The target is a GIY-YIG domain-containing protein from Gammaproteobacteria.

Target sequence: MANEVTYQLYIRLRRPCRIRAGRLPGHRLPAGWYVYTGSARRNLAARVERHLRRDKPRRWHIDWLLTRREARVVHVRLSARPECLENAAVGGRVLIPGFGASDCRAACGSHLRYLGTDRPTAVPEESLRRRHPGLRALHTALATGD

Starting binder sequence: MVLEIRLDENSVLRISITRGPDRATVAAEYEARSDDEDARRRLRSVRRRHIDGIVLAYVLRSGIPVSIDVDDFLAQ

Structure prediction before any mutation:
Amino acid sequence: MANEVTYQLYIRLRRPCRIRAGRLPGHRLPAGWYVYTGSARRNLAARVERHLRRDKPRRWHIDWLLTRREARVVHVRLSARPECLENAAVGGRVLIPGFGASDCRAACGSHLRYLGTDRPTAVPEESLRRRHPGLRALHTALATGD
Amino acid sequence: MVLEIRLDENSVLRISITRGPDRATVAAEYEARSDDEDARRRLRSVRRRHIDGIVLAYVLRSGIPVSIDVDDFLAQ
Repeated sequence: MANEVTYQLYIRLRRPCRIRAGRLPGHRLPAGWYVYTGSARRNLAARVERHLRRDKPRRWHIDWLLTRREARVVHVRLSARPECLENAAVGGRVLIPGFGASDCRAACGSHLRYLGTDRPTAVPEESLRRRHPGLRALHTALATGD
Repeated sequence: MVLEIRLDENSVLRISITRGPDRATVAAEYEARSDDEDARRRLRSVRRRHIDGIVLAYVLRSGIPVSIDVDDFLAQ
């Protein structure tokens, strides 16, 4: 495997919205759950942190979604499997052809997948309840093994 | 596995890694008495290094998928 790590952003869109990402035609997105799949070799934490910020310039297709007030990243998954394989394994539907796929060599069509209105099993229920918990006790993320 | 890292006299970072059947969970707890901006900046910097170091290496070597709570990235 390469030294790239695939990251997946599980995004909840609370209300329908219309976005026009970069040079793509405008699309109406239904409310529900989306998975955006990307990868990084280094600076993973900074890359994901930037995706989580709402106040940022829009440079990548995903920025047009994640700067919307209707959208919130709820969960992050990391994997050693290649980006395109993980993207394909998400299932769901492609609503915006070409989204996040300008560098895709596997002809994935889109790296943003719509999963419908039900909470994905990959997202723990407690992740929905977590918000900015305050300064005294910082919350924790999942990871690990032996 | 639990890693405890004292950042200064008033703050500690704990990183715990728990393996489940389908994926691993990394938990990072920051205990700090100060809430000033410098303390938050130091915590963000340390968190970034541990994610880019420990968590990334774990994912690549083990092949086990990892989930991270978004609040750990925001540190707010």

Every structure and every effect on binding described here comes from computation, not from experiment.

## Trial 1: A27I

A27I enlarges a residue in the binder's third strand that has no lasting target contact. Modelled with the target, the variant appears to bind more weakly than the starting design, which remains the baseline for comparison. No reliable pose emerges, and the contacts do not explain why.

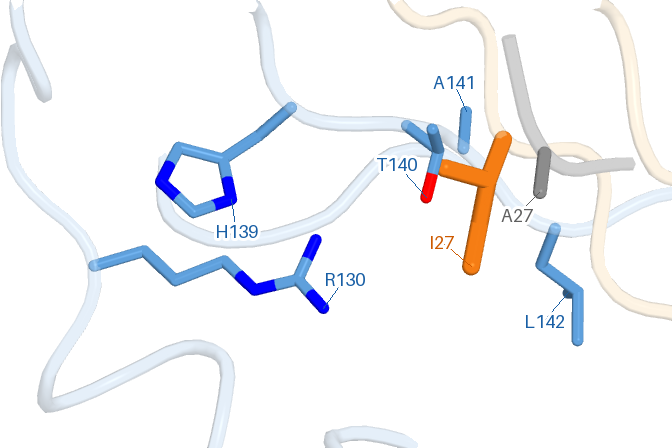
A27I overlaid on the baseline pose near target H139 and L142, with the old side chain gray, the new one orange and target residues blue. Dashes in these pictures mark polar contacts in a single prediction; a bond that most other predictions lack is treated as absent in the text.

## Trial 2: A24L

A24L replaces another third-strand alanine that does not engage the target. Predicted binding falls relative to the baseline. The pose is uncertain; the larger side chain may disturb the binder's own packing.

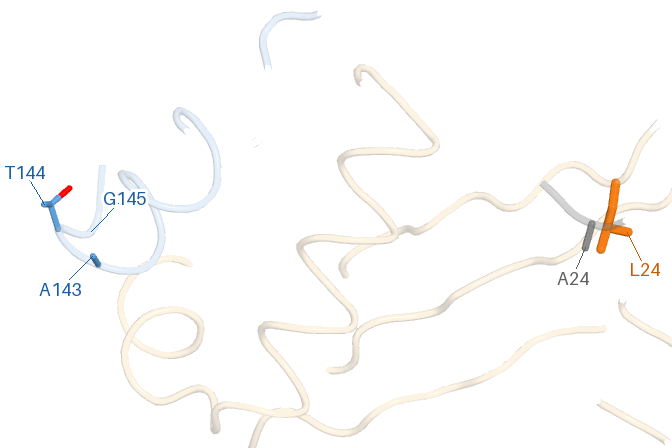
A24L near target A143, T144 and G145.

## Trial 3: V26P

V26P puts proline in the same strand, where valine has no consistent target partner. Computed binding worsens, and the binder finds no dependable placement. Proline lacks a backbone NH and restricts backbone angles, so it may distort the strand.

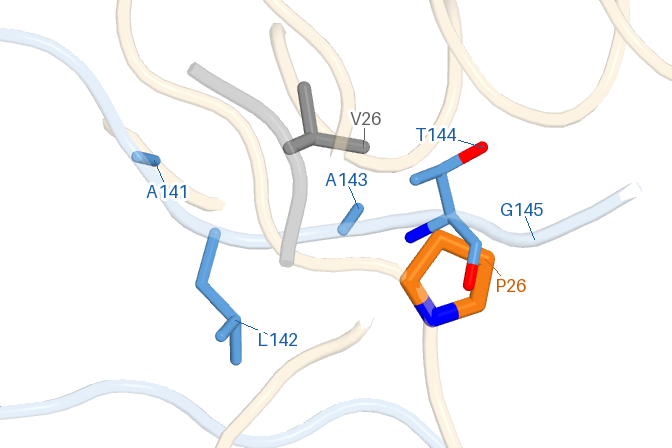
V26P overlaid on the baseline pose near target A141 to G145.

## Trial 4: I17V

I17V shortens a residue in the binder's second strand, also without stable target contact. Predicted affinity comes out behind the baseline. The binding mode is unresolved, and no direct contact accounts for the loss.

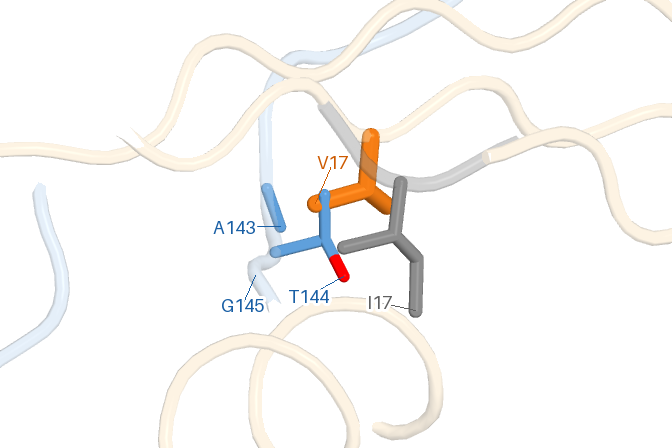
I17V overlaid on the baseline pose near target A143 to G145.

## Trial 5: Y58Q and I64V

Y58Q replaces a tyrosine in the binder's first helix that grazes target D146, while I64V trims a loop residue with no regular target contact. Together they make the binder bind worse in the model. The pose is unreliable, and the two effects cannot be separated.

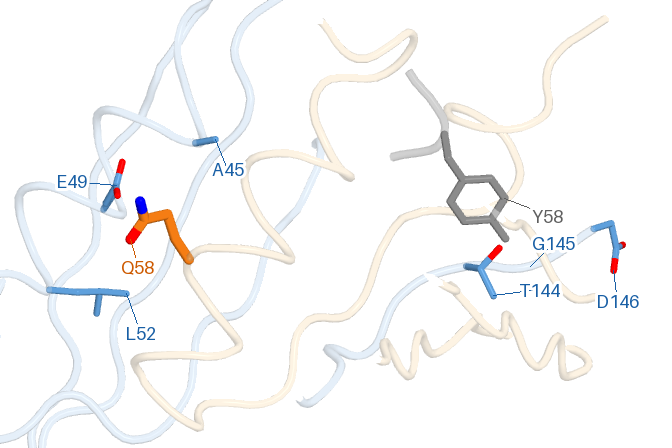
Y58Q overlaid on the baseline pose near target T144 to D146.

## Trial 6: I17V and D71S

I17V returns with D71S, which removes a charge in the binder's second helix lying lightly against target R130, R131 and H132. The pair is predicted to grip the target less well. No clear pose forms, and since I17V alone is already unfavorable, the role of D71S is unknown.

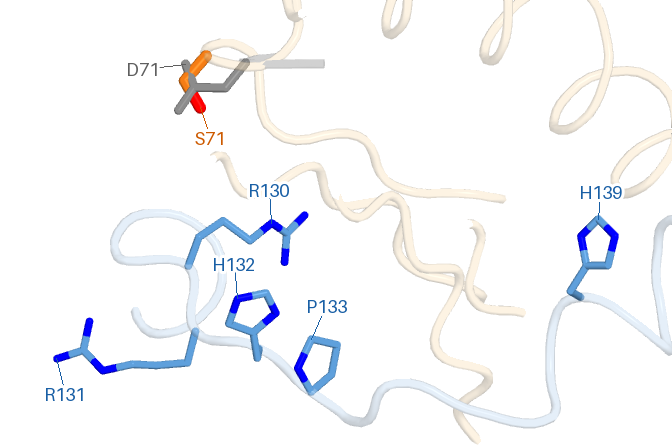
D71S near target R130, R131 and H132.

## Trial 7: V26M

V26M gives the non-contacting third-strand valine a longer, flexible replacement. The modelled variant seems about as strong a binder as the baseline and is not kept. M26 also lacks a lasting partner, though the pose shifts and binder F73 gains contact with target E49. The earlier loss here probably reflects proline's backbone rather than a need for valine.

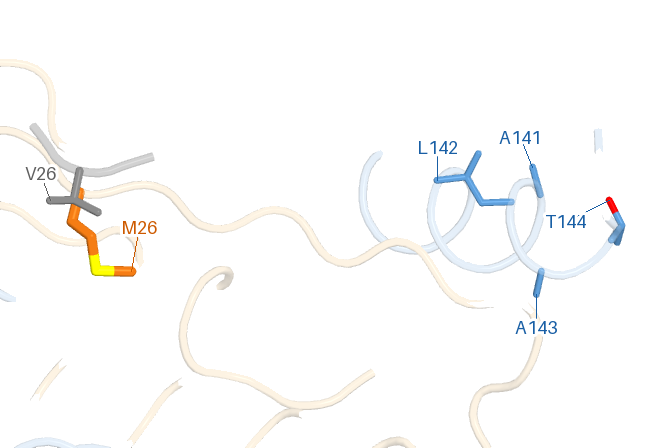
V26M near target A141 to T144.

## Trial 8: Y58K

Y58K places a positive charge where the binder's tyrosine brushes target D146. The result is a predicted loss against the baseline. Although lysine could pair with aspartate, no trustworthy pose appears. Both replacements tried here remove the ring, which may support the binder's fold.

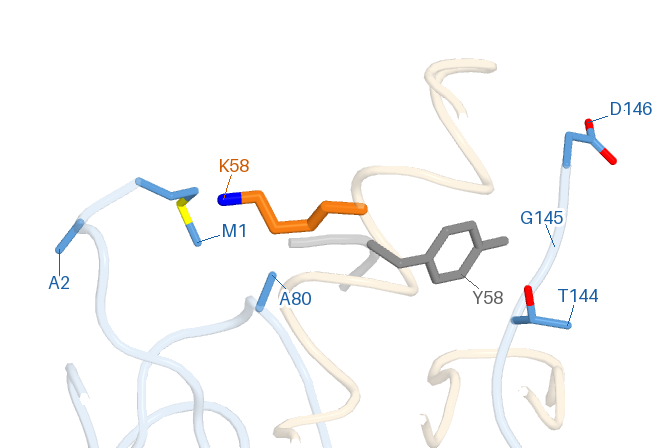
Y58K overlaid on the baseline pose near target T144 to D146.

## Trial 9: V70P

V70P alters the start of the binder's second helix, where valine rests against target L52, V73, V74 and H75. Computed binding improves, and this variant becomes the baseline. The pose shifts, but P70 keeps the same partners. Proline suits the first turn of a helix and may stiffen this junction while preserving nonpolar contact.

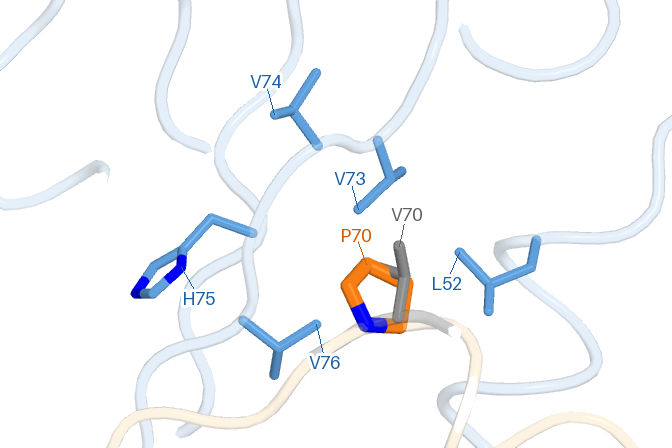
V70P with target L52 and V73 to V76.

## Trial 10: S67E

S67E replaces a serine in the binder's fourth strand that hydrogen-bonds to target H75. Predicted affinity falls behind the new baseline, and the pose is uncertain. The longer glutamate may be unable to reproduce that bond in this setting.

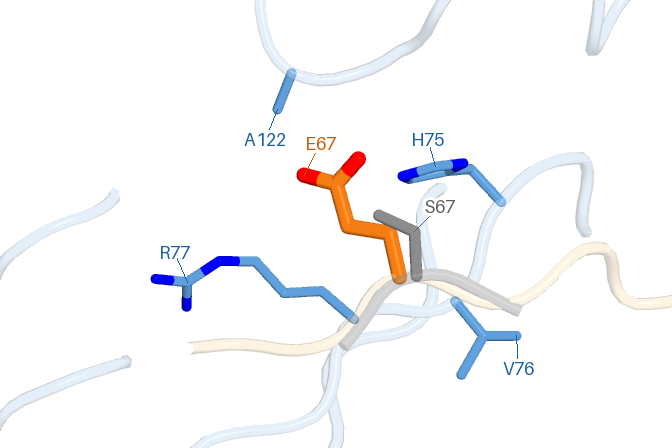
S67E near target H75, V76 and R77.

## Trial 11: R23W and F73Y

R23W replaces a binder loop arginine that touches target A122 and hydrogen-bonds to its backbone. F73Y adds a hydroxyl to a second-helix ring lying against target A45, V48 and V76. The pair makes modelled binding much worse, with no settled pose. Burying a hydroxyl among nonpolar groups could be costly, but neither mutation is isolated.

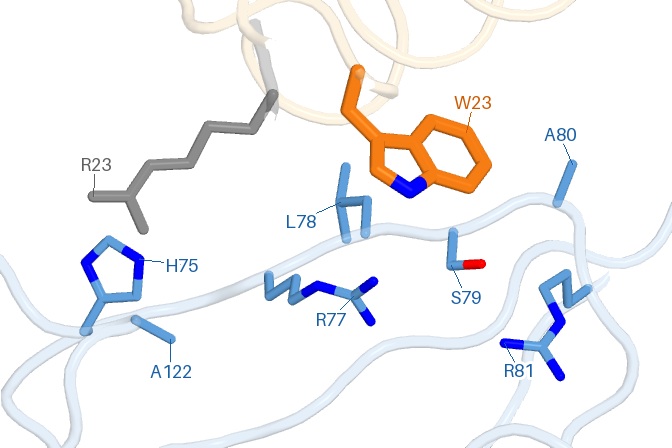
R23W overlaid on the baseline pose near target R77 and A122.

## Trial 12: D72N and F73Y

D72N neutralizes the binder's salt bridge to target R136, while F73Y again alters the ring beside target A45, V48 and V76. The variant is predicted to hold the target less firmly. Its placement is unreliable, and the lost charge, the added hydroxyl or both could be responsible.

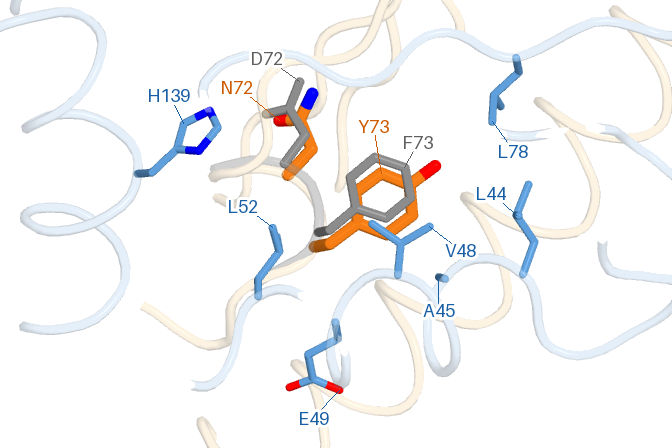
F73Y and D72N with target A45, V48, L52 and H139.

## Trial 13: P65Y and F73V

P65Y replaces a binder loop proline resting on target R77, and F73V shrinks the side chain facing target A45, V48 and V76. The modelled variant appears a far weaker binder, without a credible pose. The loop may lose rigidity, or valine may be too short for the nonpolar patch.

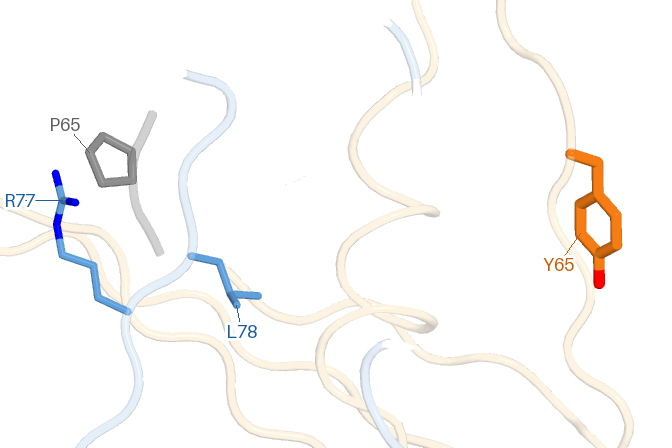
P65Y overlaid on the baseline pose near target R77 and L78.

## Trial 14: P70E

P70E swaps the binder proline against target L52, V73, V74 and H75 for a charged residue. Predicted binding drops sharply, and no defined pose remains. Valine and proline both fit here, suggesting that this largely nonpolar site accommodates a carboxylate poorly.

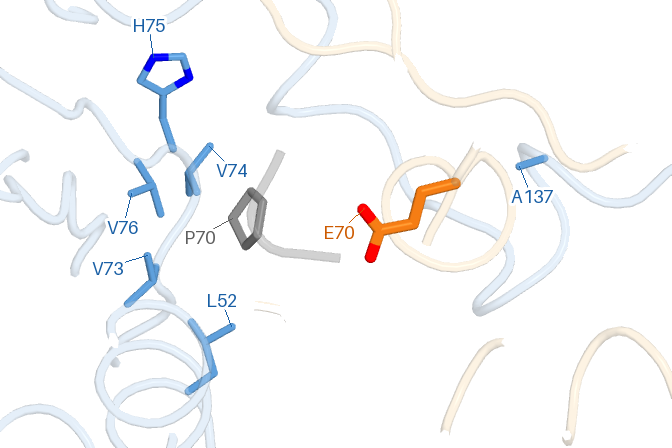
P70E overlaid on the baseline pose near target L52 and V73 to V76.

## Trial 15: R23I and A32Q

R23I removes the binder's hydrogen bond to the backbone of target A122, and A32Q enlarges a third-strand residue that only skims target H139. Computed binding worsens greatly. The pose is unresolved, and the loss cannot be assigned to either mutation.

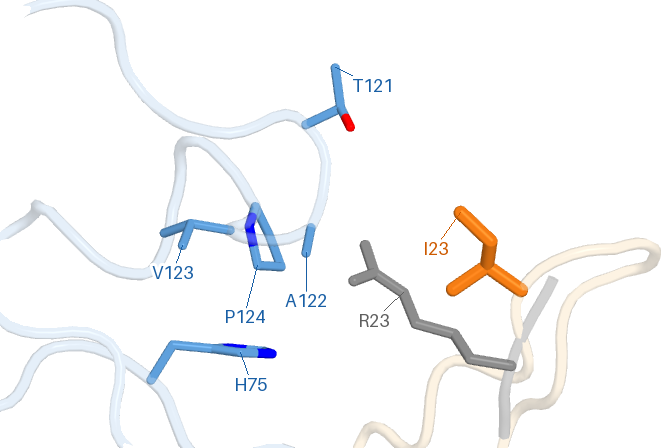
R23I overlaid on the baseline pose near target T121 to P124.

## Trial 16: F73H

F73H puts a polar ring where the binder's phenylalanine meets target A45, V48 and V76. Predicted affinity comes out far behind the baseline, with no reliable pose. This single mutation suggests that the patch needs a nonpolar partner and that a ring alone is insufficient.

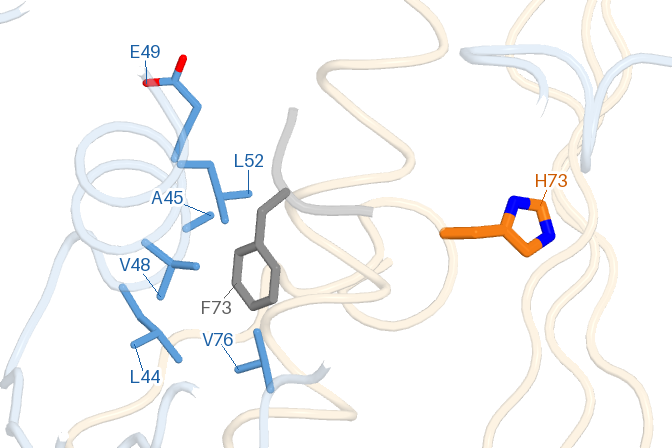
F73H overlaid on the baseline pose near target A45, V48 and V76.

## Trial 17: R23Q

R23Q exchanges the binder arginine bonded to target A122 for a neutral polar residue. It makes little difference to modelled binding and is not kept. Q23 only brushes target R77 and A122, so the hydrogen bond seems dispensable. The losses with R23W and R23I more likely reflect their hydrophobic bulk or their companion mutations.

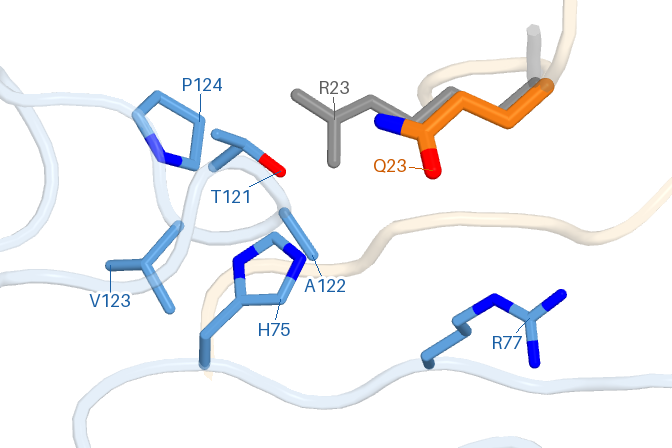
R23Q near target R77 and A122.

## Trial 18: S67E and F73L

S67E again replaces the binder serine bonded to target H75, while F73L substitutes an aliphatic side chain against target A45, V48 and V76. The pair is predicted to bind much more tightly and becomes the baseline.

E67 leans on target H75 without the hydrogen bond, and L73 contacts target L44, A45 and V48. As the pose shifts, binder D52, V66 and I68 gain side-chain contact with target L44, L78 and V76, respectively. Binder R23 loses its bond to target A122, I68 leaves target L78, and P70 leaves target L52.

Leucine may let the helix seat better while keeping the patch nonpolar. S67E alone is unfavorable, which points toward F73L, but F73L is never tested alone and the two may depend on each other.

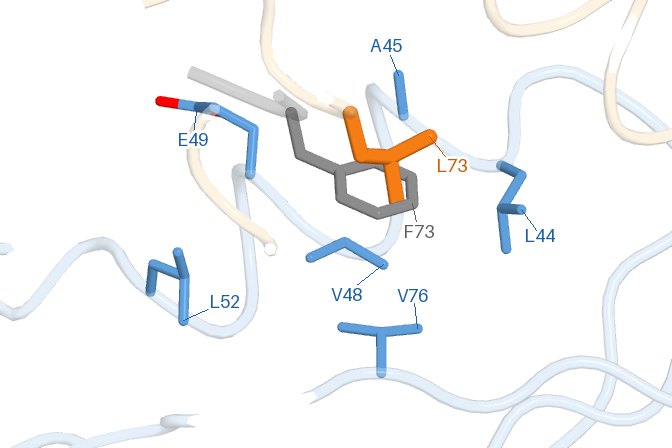
F73L with target L44, A45, V48 and V76.

## Trial 19: L74E

L74E introduces a charge in the binder's second helix, where leucine lies against target A45, V48, E49 and L52. The modelled variant seems a much weaker binder and is not kept. No convincing pose forms; glutamate probably sacrifices hydrophobic contact and is repelled by target E49.

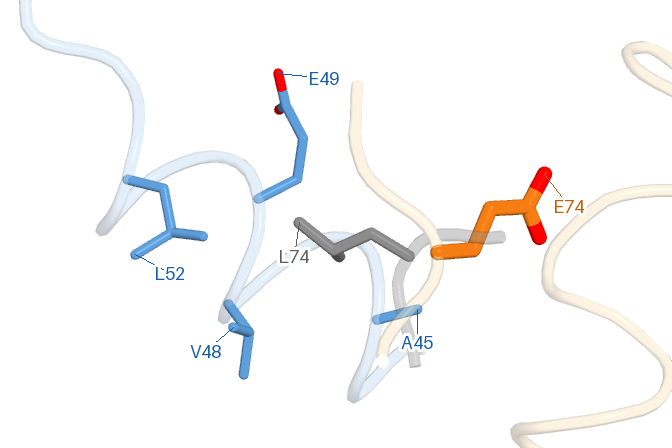
L74E overlaid on the baseline pose near target A45, V48, E49 and L52.

## Final design

The best design carries V70P, S67E and F73L. It is predicted to bind far better than the starting design, with a confidently modelled interface.

Final binder sequence: MVLEIRLDENSVLRISITRGPDRATVAAEYEARSDDEDARRRLRSVRRRHIDGIVLAYVLRSGIPVEIDPDDLLAQ

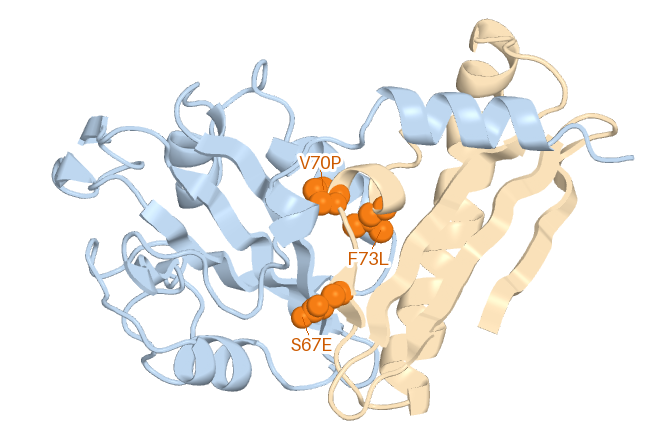
The final complex, with the target pale blue, the binder pale orange and side chains that differ from the start as orange spheres.

## What the predictions favor

The predictions favor a binder that pairs with a target strand and covers the neighboring helix with nonpolar side chains. Binder V66 and I68 form backbone hydrogen bonds with target L78 and V76, followed by a compact nonpolar residue at 70, best proline among those tried. Leucines at binder 73 and 74 cover target L44, A45, V48 and L52. Glutamate at 67 is favored only in the company of L73.

Other modelled contacts are untested individually. Binder L56, V59 and L60 form a hydrophobic face around target V5, and binder P65 rests on target R77. Binder D52 hydrogen-bonds to the backbone of target L44 and A45, binder E29 bonds to target H139, and binder D72 pairs with target R136.

The predictions disfavor glutamate at binder 70 or 74, histidine at 73 and proline within the third strand; tyrosine and valine at 73 are suspect but appear only in pairs. Positions with little target contact also need care, since changes at binder 17, 24, 27 and 58 all weaken predicted binding.